# Fitting a minibinder to a plant glutathione transferase

A surface of greasy and aromatic side chains, edged with charges, poses a problem of fit: a binder has to cover the nonpolar parts without crowding them or stranding polar groups away from water. Here that surface belongs to a glutathione transferase from the fabid plants, and the binder has 92 residues. All structures and binding effects below are computed, and only experiments could confirm them.

Target sequence: MAEEVVLFAAFKAYWGEEKEREKDVEEICGLLKFLEEELKEKRFFGGKSIGMVDIIANSIAFWLGVFEEASGVKLLMREKFPKLTNWSHEFVSNSVVKECLPPREKLVAYFRNRFGGSNASK

Starting binder: SLYSIFKVNFRQIKILKKLLKFANKLIDIFYAAIADSDDDDDDDEEDKKIFEEYFAKYKDKLKALDSDDDDEILKFTVDTIYFFFKLQLLFQ

Computed backbone of the complex, before any changes:
């Protein structure tokens, strides 16, 4: 209940029209379910090693998480997408990947100020 | 070919199309928040203008998502990866 209200408020600020946002949430959840099933028993989408699909899926493994934490929106839920959640943690913890990622907490703070509007920015 | 360089197969092209569509929606959200920023005294104003120019060129390439040409999808995938790198640099 409260989470759904937070989701809509954050999406209104930066996602456009309300009806289109609800459609986009449905599409995102459908994508996450599709990826959960595609991962199956593989360590990465590239199989035993990180491939191009995994690299593009960094948008989910890292950037979606930044958006979720900054906005309060919950999309990649462990209970719904356990394999994808485990994959995302393993992917961002890879030493090469970690070196290429920006500081997560700095990003969250920056976008939280824009999405929420309730806290003073630093 | 781009397939062998990036270790992708035809099945993965379908997955890439779905991911690119999602990535672009997320990029639009972040870009709107950056562009609508009331950043006081951001001394990286030139970096923001360069980022905006790159974003505009990137948007022009979104037509690749409607393409039947797999090489166009792979090229757009590379462009999307570089866009995320550019976004990351903005926050260094």
């Amino acid at each position: 209940m409260a989470e759904e209200v937070v989701l809509f408020a954050a999406f209104k600020a930066y996602w456009g029209e309300e009806k289109e946002r609800e459609k986009d949430v449905e599409e995102i959840c459908g994508l996450l379910k599709f990826l959960e099933e595609e991962l199956k028993e593989k360590r990465f989408f590239g199989g035993k090693s990180i491939g191009m699909v995994d690299i593009i899926a960094n948008s989910i493994a890292f950037w979606l998480g930044v958006f979720e934490e900054a906005s309060g929106v919950k999309l990649l839920m462990r209970e719904k997408f356990p394999k994808l959640t485990n994959w995302s943690h393993e992917f961002v913890s890879n030493s090469v990947v970690k070196e290429c990622l920006p500081p997560r907490e700095k990003l969250v703070a920056y976008f939280r100020n824009r999405f929420g509007g309730s806290n003073a920015s630093k | 070919s781009l397939y062998s360089i990036f270790k992708v197969n035809f099945r993965q092209i379908k997955i890439l199309k779905k991911l690119l569509k999602f990535a672009n929606k997320l990029i639009d959200i972040f870009y709107a928040a950056i562009a609508d920023s009331d950043d006081d005294d951001d001394d990286d104003e030139e970096d923001k203008k360069i980022f905006e120019e790159y974003f505009a060129k990137y948007k022009d390439k979104l037509k690749a998502l409607d393409s039947d040409d797999d090489d166009e999808i792979l090229k757009f995938t590379v462009d999307t990866i570089y866009f995320f790198f550019k976004l990351q640099l903005l926050f260094q």

The binder meets the target mainly through its second and fourth helices. Each mutant is compared with the baseline, the best design up to that point.

## Along the binder's second helix

Does A33I+D36Y improve complementarity with the target?

Result: No, predicted binding worsens. Binder A33 sits against target Y14, F111 and R114; isoleucine trades Y14 for F115. D36 only grazes the target, and tyrosine finds no steady partner. The binder shifts and its fourth helix loses contacts, perhaps because of the added bulk.

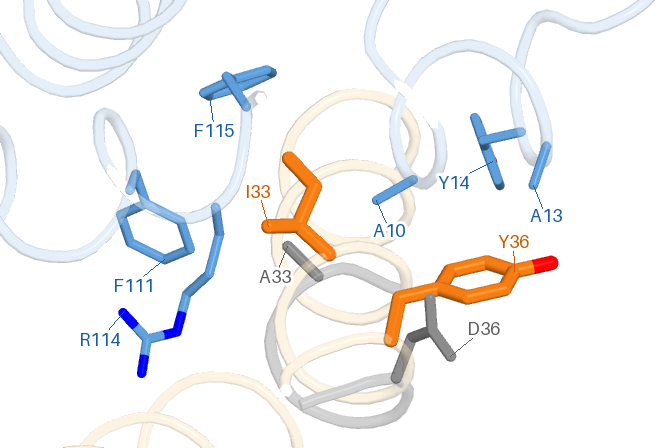
A33I+D36Y near target Y14, F111, R114 and F115, with old side chains gray, new ones orange and target residues blue. Only one of the repeated predictions is pictured each time, with dashes for its possible hydrogen bonds; the text follows the consensus of the predictions, so the two can differ.

Might L19K+F30V make this a weaker binder?

Result: Yes, far weaker by prediction, with no reliable placement on the target. In the baseline, L19 rests on target I56, A57 and I60, and F30 on target W63, V66, F67 and F111. Burying a lysine is probably costly, and valine covers less than a ring, but the two effects cannot be separated.

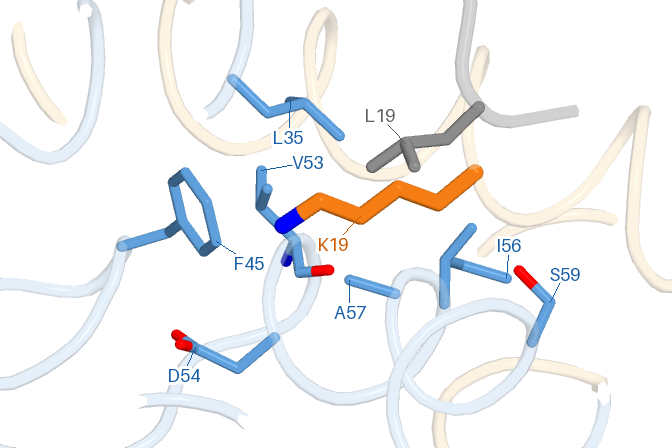
L19K laid onto the baseline pose, near target L35, V53, I56 and A57.

Does L19M+L26R improve binding?

Result: No, it makes predicted binding much worse, and the docking becomes uncertain. Methionine keeps binder position 19 nonpolar, whereas arginine brings a charge to where L26 meets target W63 and F67. That makes arginine the likelier culprit, though methionine may also fit poorly.

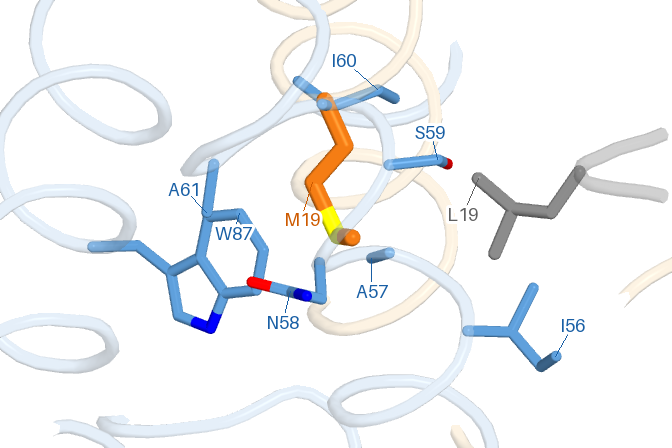
L19M laid onto the baseline pose, near target I56, A57 and I60.

Does F22W+D39Q give a better fit?

Result: No, modelled binding falls sharply. Binder F22 nestles among target I28, L31, S59, I60 and L64, but tryptophan keeps only L31, suggesting that the larger ring cannot settle there. Q39 merely brushes target R114, where D39 has no steady contact.

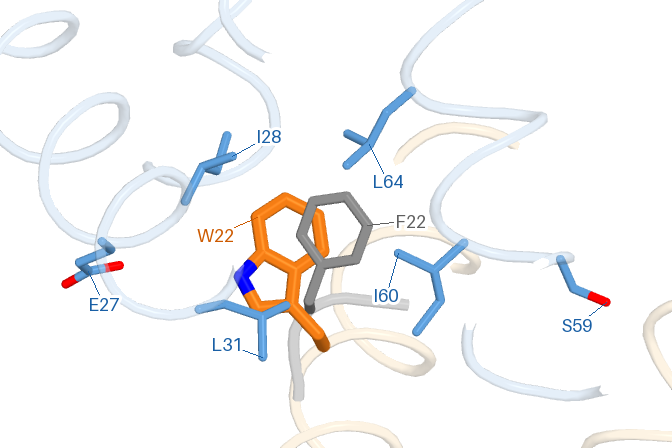
F22W among target I28, L31, S59, I60 and L64.

## Facing the target's aromatic cluster

Could F30I+Y58K weaken binding?

Result: Not weaker; stronger, in fact, by prediction, and this becomes the baseline. Binder I30 keeps the phenylalanine's contacts with target W63, F67 and F111, giving up V66. Neither residue at binder position 58 steadily touches the target. A few contacts vanish elsewhere too, so the contacts do not explain the gain.

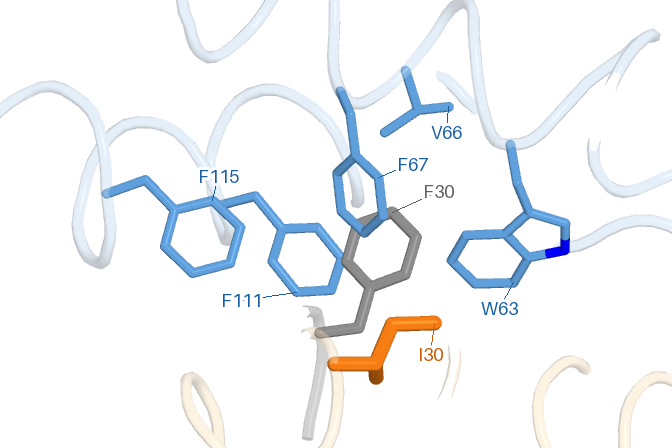
F30I beside target W63, V66, F67 and F111.

Does I30T+T77I improve binding?

Result: No, the prediction is far worse, with no trustworthy arrangement of the pair. Threonine would put a hydroxyl against the target rings that I30 covers, while isoleucine enlarges the residue lying against target M52. Either could be responsible.

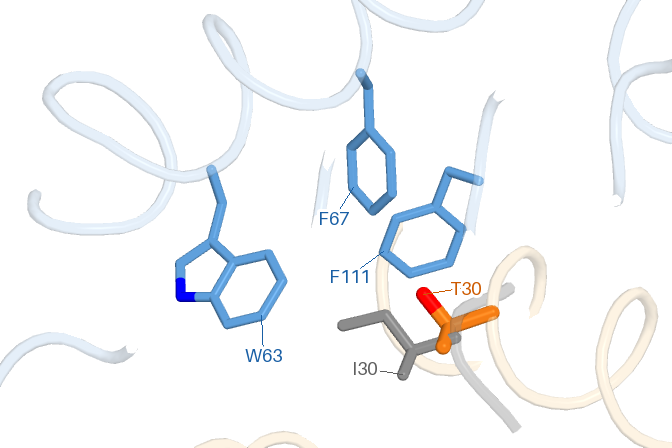
I30T beside target W63, F67 and F111.

Does I29L+F91K improve complementarity?

Result: No, computed binding drops steeply and the binder finds no dependable seat. In the baseline, I29 touches target F67 and F115, and F91 lies against target L107 and Y110. Leucine is a mild substitution, whereas lysine swaps a ring for a charge on a nonpolar patch.

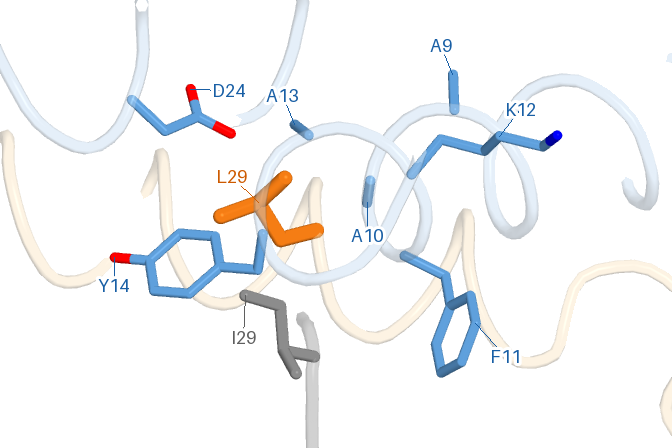
I29L laid onto the baseline pose, near target A10, F11 and Y14.

## Around the rim

Is Q12I+K18M a weaker binder?

Result: Yes, it is expected to be much weaker, and its position is unresolved. Binder Q12 leans on target V53, and K18 on target F34. Both replacements are nonpolar and might seem to suit those partners, so the contacts offer no clear explanation.

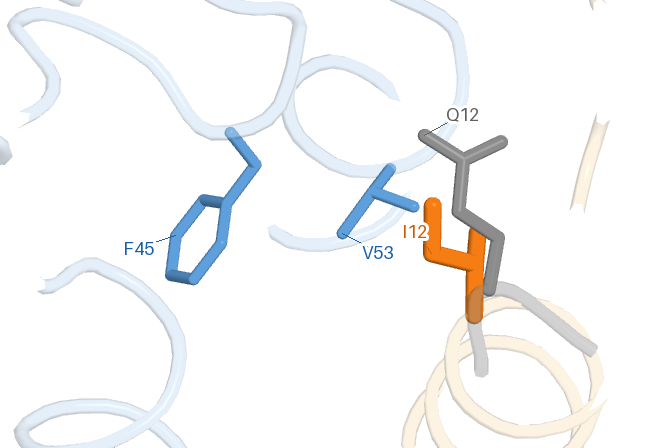
Q12I near target F45 and V53.

Does K25V+Q92Y improve binding?

Result: No, the prediction is roughly neutral, and the baseline stays. Valine gives up binder K25's salt bridges to target D24 and E27 and touches target L7. Where Q92 only skims the target, tyrosine lies against target L101 and P102 and hydrogen bonds to the backbone of C100 and L101. Gains and losses may cancel.

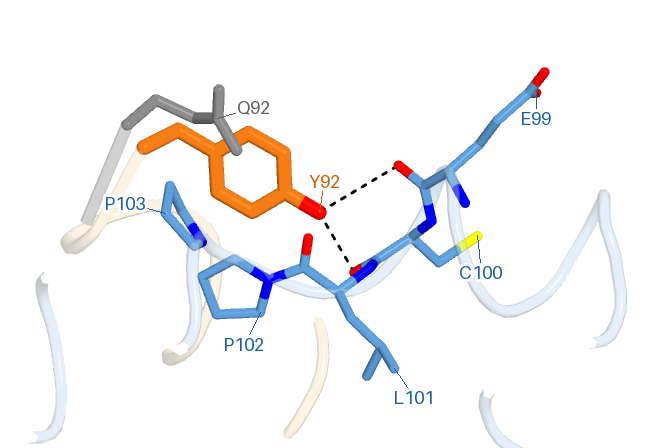
Q92Y beside target C100, L101 and P102.

## Near the target's N-terminal segment

Does I29L+D43I improve the fit?

Result: Yes, predicted binding improves, and both changes join the baseline. Binder L29 keeps target F67 and exchanges F115 for Y14 and W15. Position 43 has no steady contact before or after, but nearby binder D39 gains a hydrogen bond to target Y110 and a salt bridge to R114. Since leucine is tolerated here, F91K probably caused the loss in I29L+F91K.

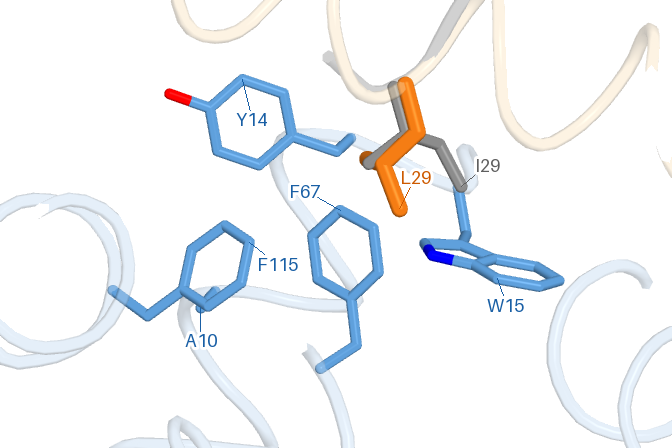
I29L among target Y14, W15, F67 and F115.

Might Y3K+L29E make this a weaker binder?

Result: No, it is modelled as stronger and becomes the baseline. Binder E29 leaves the leucine's partners, lies along target L7, F8 and F11, and hydrogen bonds to the backbone of F8, A9 and A10. A target helix begins there, and exposed backbone NH groups at a helix start suit a carboxylate, which plausibly explains the gain. Binder position 3 has no steady contact either way, though an indirect contribution remains possible.

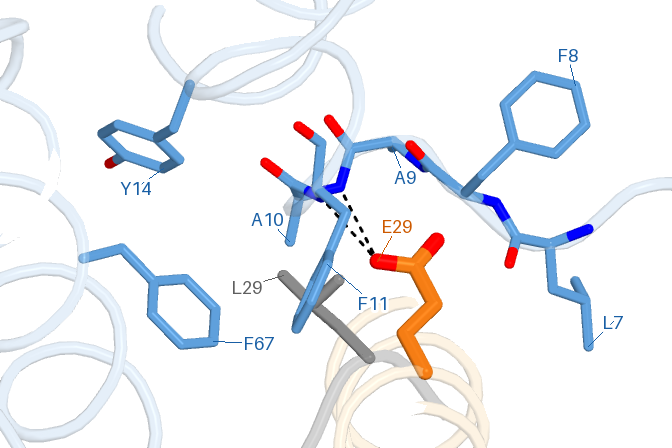
L29E beside target L7, F8, A9, A10 and F11.

## Across both contact helices

Does K18W+F84I improve binding?

Result: No, it makes computed binding far worse. Tryptophan keeps binder K18's contacts with target L31 and F34 and adds V5. F84 spans target S59, I60 and W63, whereas isoleucine hardly reaches S59. The binder shifts, and its F22 loses target I28 and L64. Bulk added at the rim apparently cannot replace central packing, and may itself disturb it.

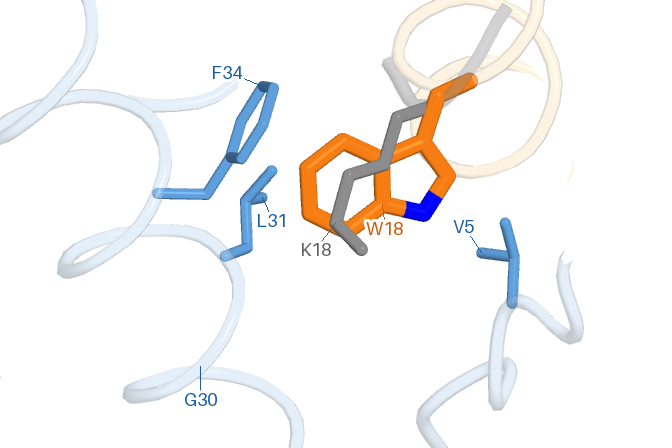
K18W near target V5, L31 and F34.

Does Q12L+F91W improve complementarity?

Result: No, predicted binding declines greatly, leaving no convincing pose. In this baseline, Q12 touches target V53 and hydrogen bonds to the F45 backbone, which a leucine side chain cannot do. F91 fits among target P102, L107, Y110 and F111, where tryptophan may be too large. Neither change is tested alone.

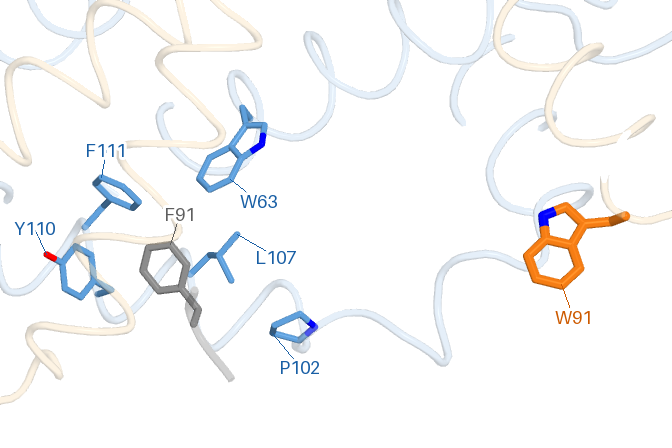
F91W laid onto the baseline pose, near target P102, L107, Y110 and F111.

Could F22R+T77V weaken binding?

Result: Yes, greatly so in the model, which cannot place the binder with confidence. Arginine would bring a charge into the greasy pocket that F22 fills between target I28, L31, I60 and L64. That seems more damaging than valine beside target M52, although both mutants altering binder T77 fare badly.

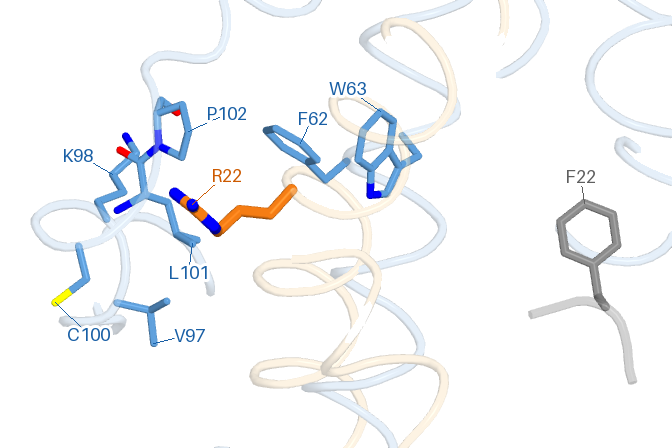
F22R laid onto the baseline pose, with target F62, W63, V97 and L101.

Does R11M+Q12D improve binding?

Result: No, predicted binding is about the same, so the baseline stands. Methionine loses binder R11's salt bridge to target E38, but also removes a like charge near target K40. Aspartate keeps the contact with target V53 without the hydrogen bond to F45. Neither polar link appears essential.

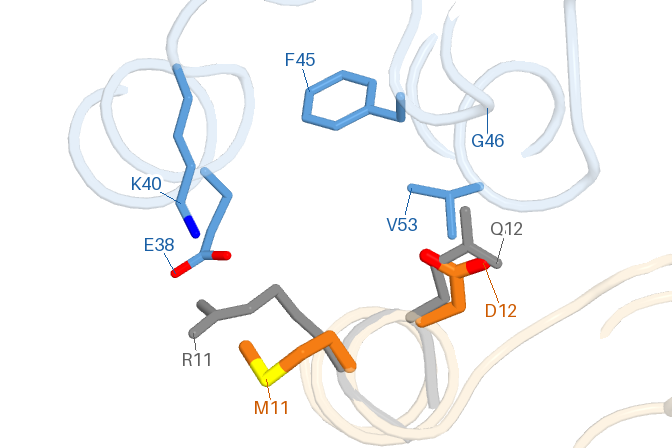
R11M+Q12D near target E38, K40, F45 and V53.

Does I15Q+A23V give a better fit?

Result: No, expected binding is far worse, and no clear pose emerges. Binder I15 lies among target F34, E38 and V53, while A23 sits against target I56 and I60. Glutamine may be too polar for the first site, valine too bulky for the second, or both.

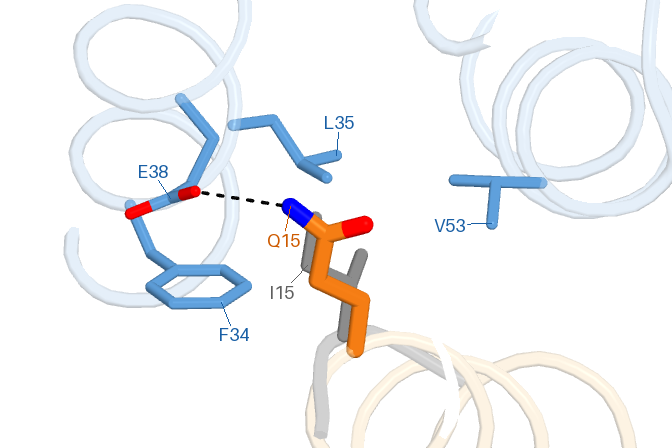
I15Q near target F34, L35, E38 and V53.

## The whole interface

The best design carries Y3K+I29E+F30I+D43I+Y58K. Its predicted binding is far better than the starting binder's, and its interface is modelled with confidence.

Final binder: SLKSIFKVNFRQIKILKKLLKFANKLIDEIYAAIADSDDDDDIDEEDKKIFEEYFAKKKDKLKALDSDDDDEILKFTVDTIYFFFKLQLLFQ

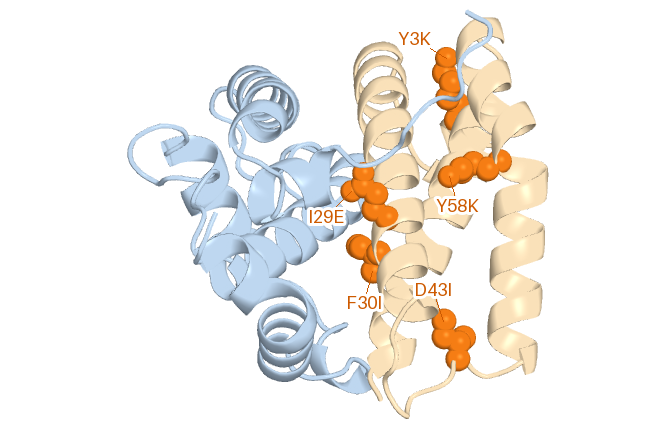
The final complex, with the target pale blue, the binder pale orange and side chains that differ from the start as orange spheres.

What does this target want from a binder?

The predictions favor a nonpolar stripe of binder I15, L19, F22, L26 and I30, running from target F34 across I56 and I60 to W63 and F67. They favor phenylalanine at binder positions 22, 84 and 91, and are best with alanine kept at 23 and 33. At binder position 29, nonpolar side chains are tolerated, but the best design has a glutamate reaching the backbone of target F8, A9 and A10.

The rim salt bridges from binder R11 and K25 look negotiable, while binder position 12 fares best with a polar residue. The predictions argue against charges on the nonpolar stripe or at position 91, tryptophan in place of a well-seated phenylalanine, and shrinking F84. Because every mutant carries two changes, these preferences remain inferences about individual positions.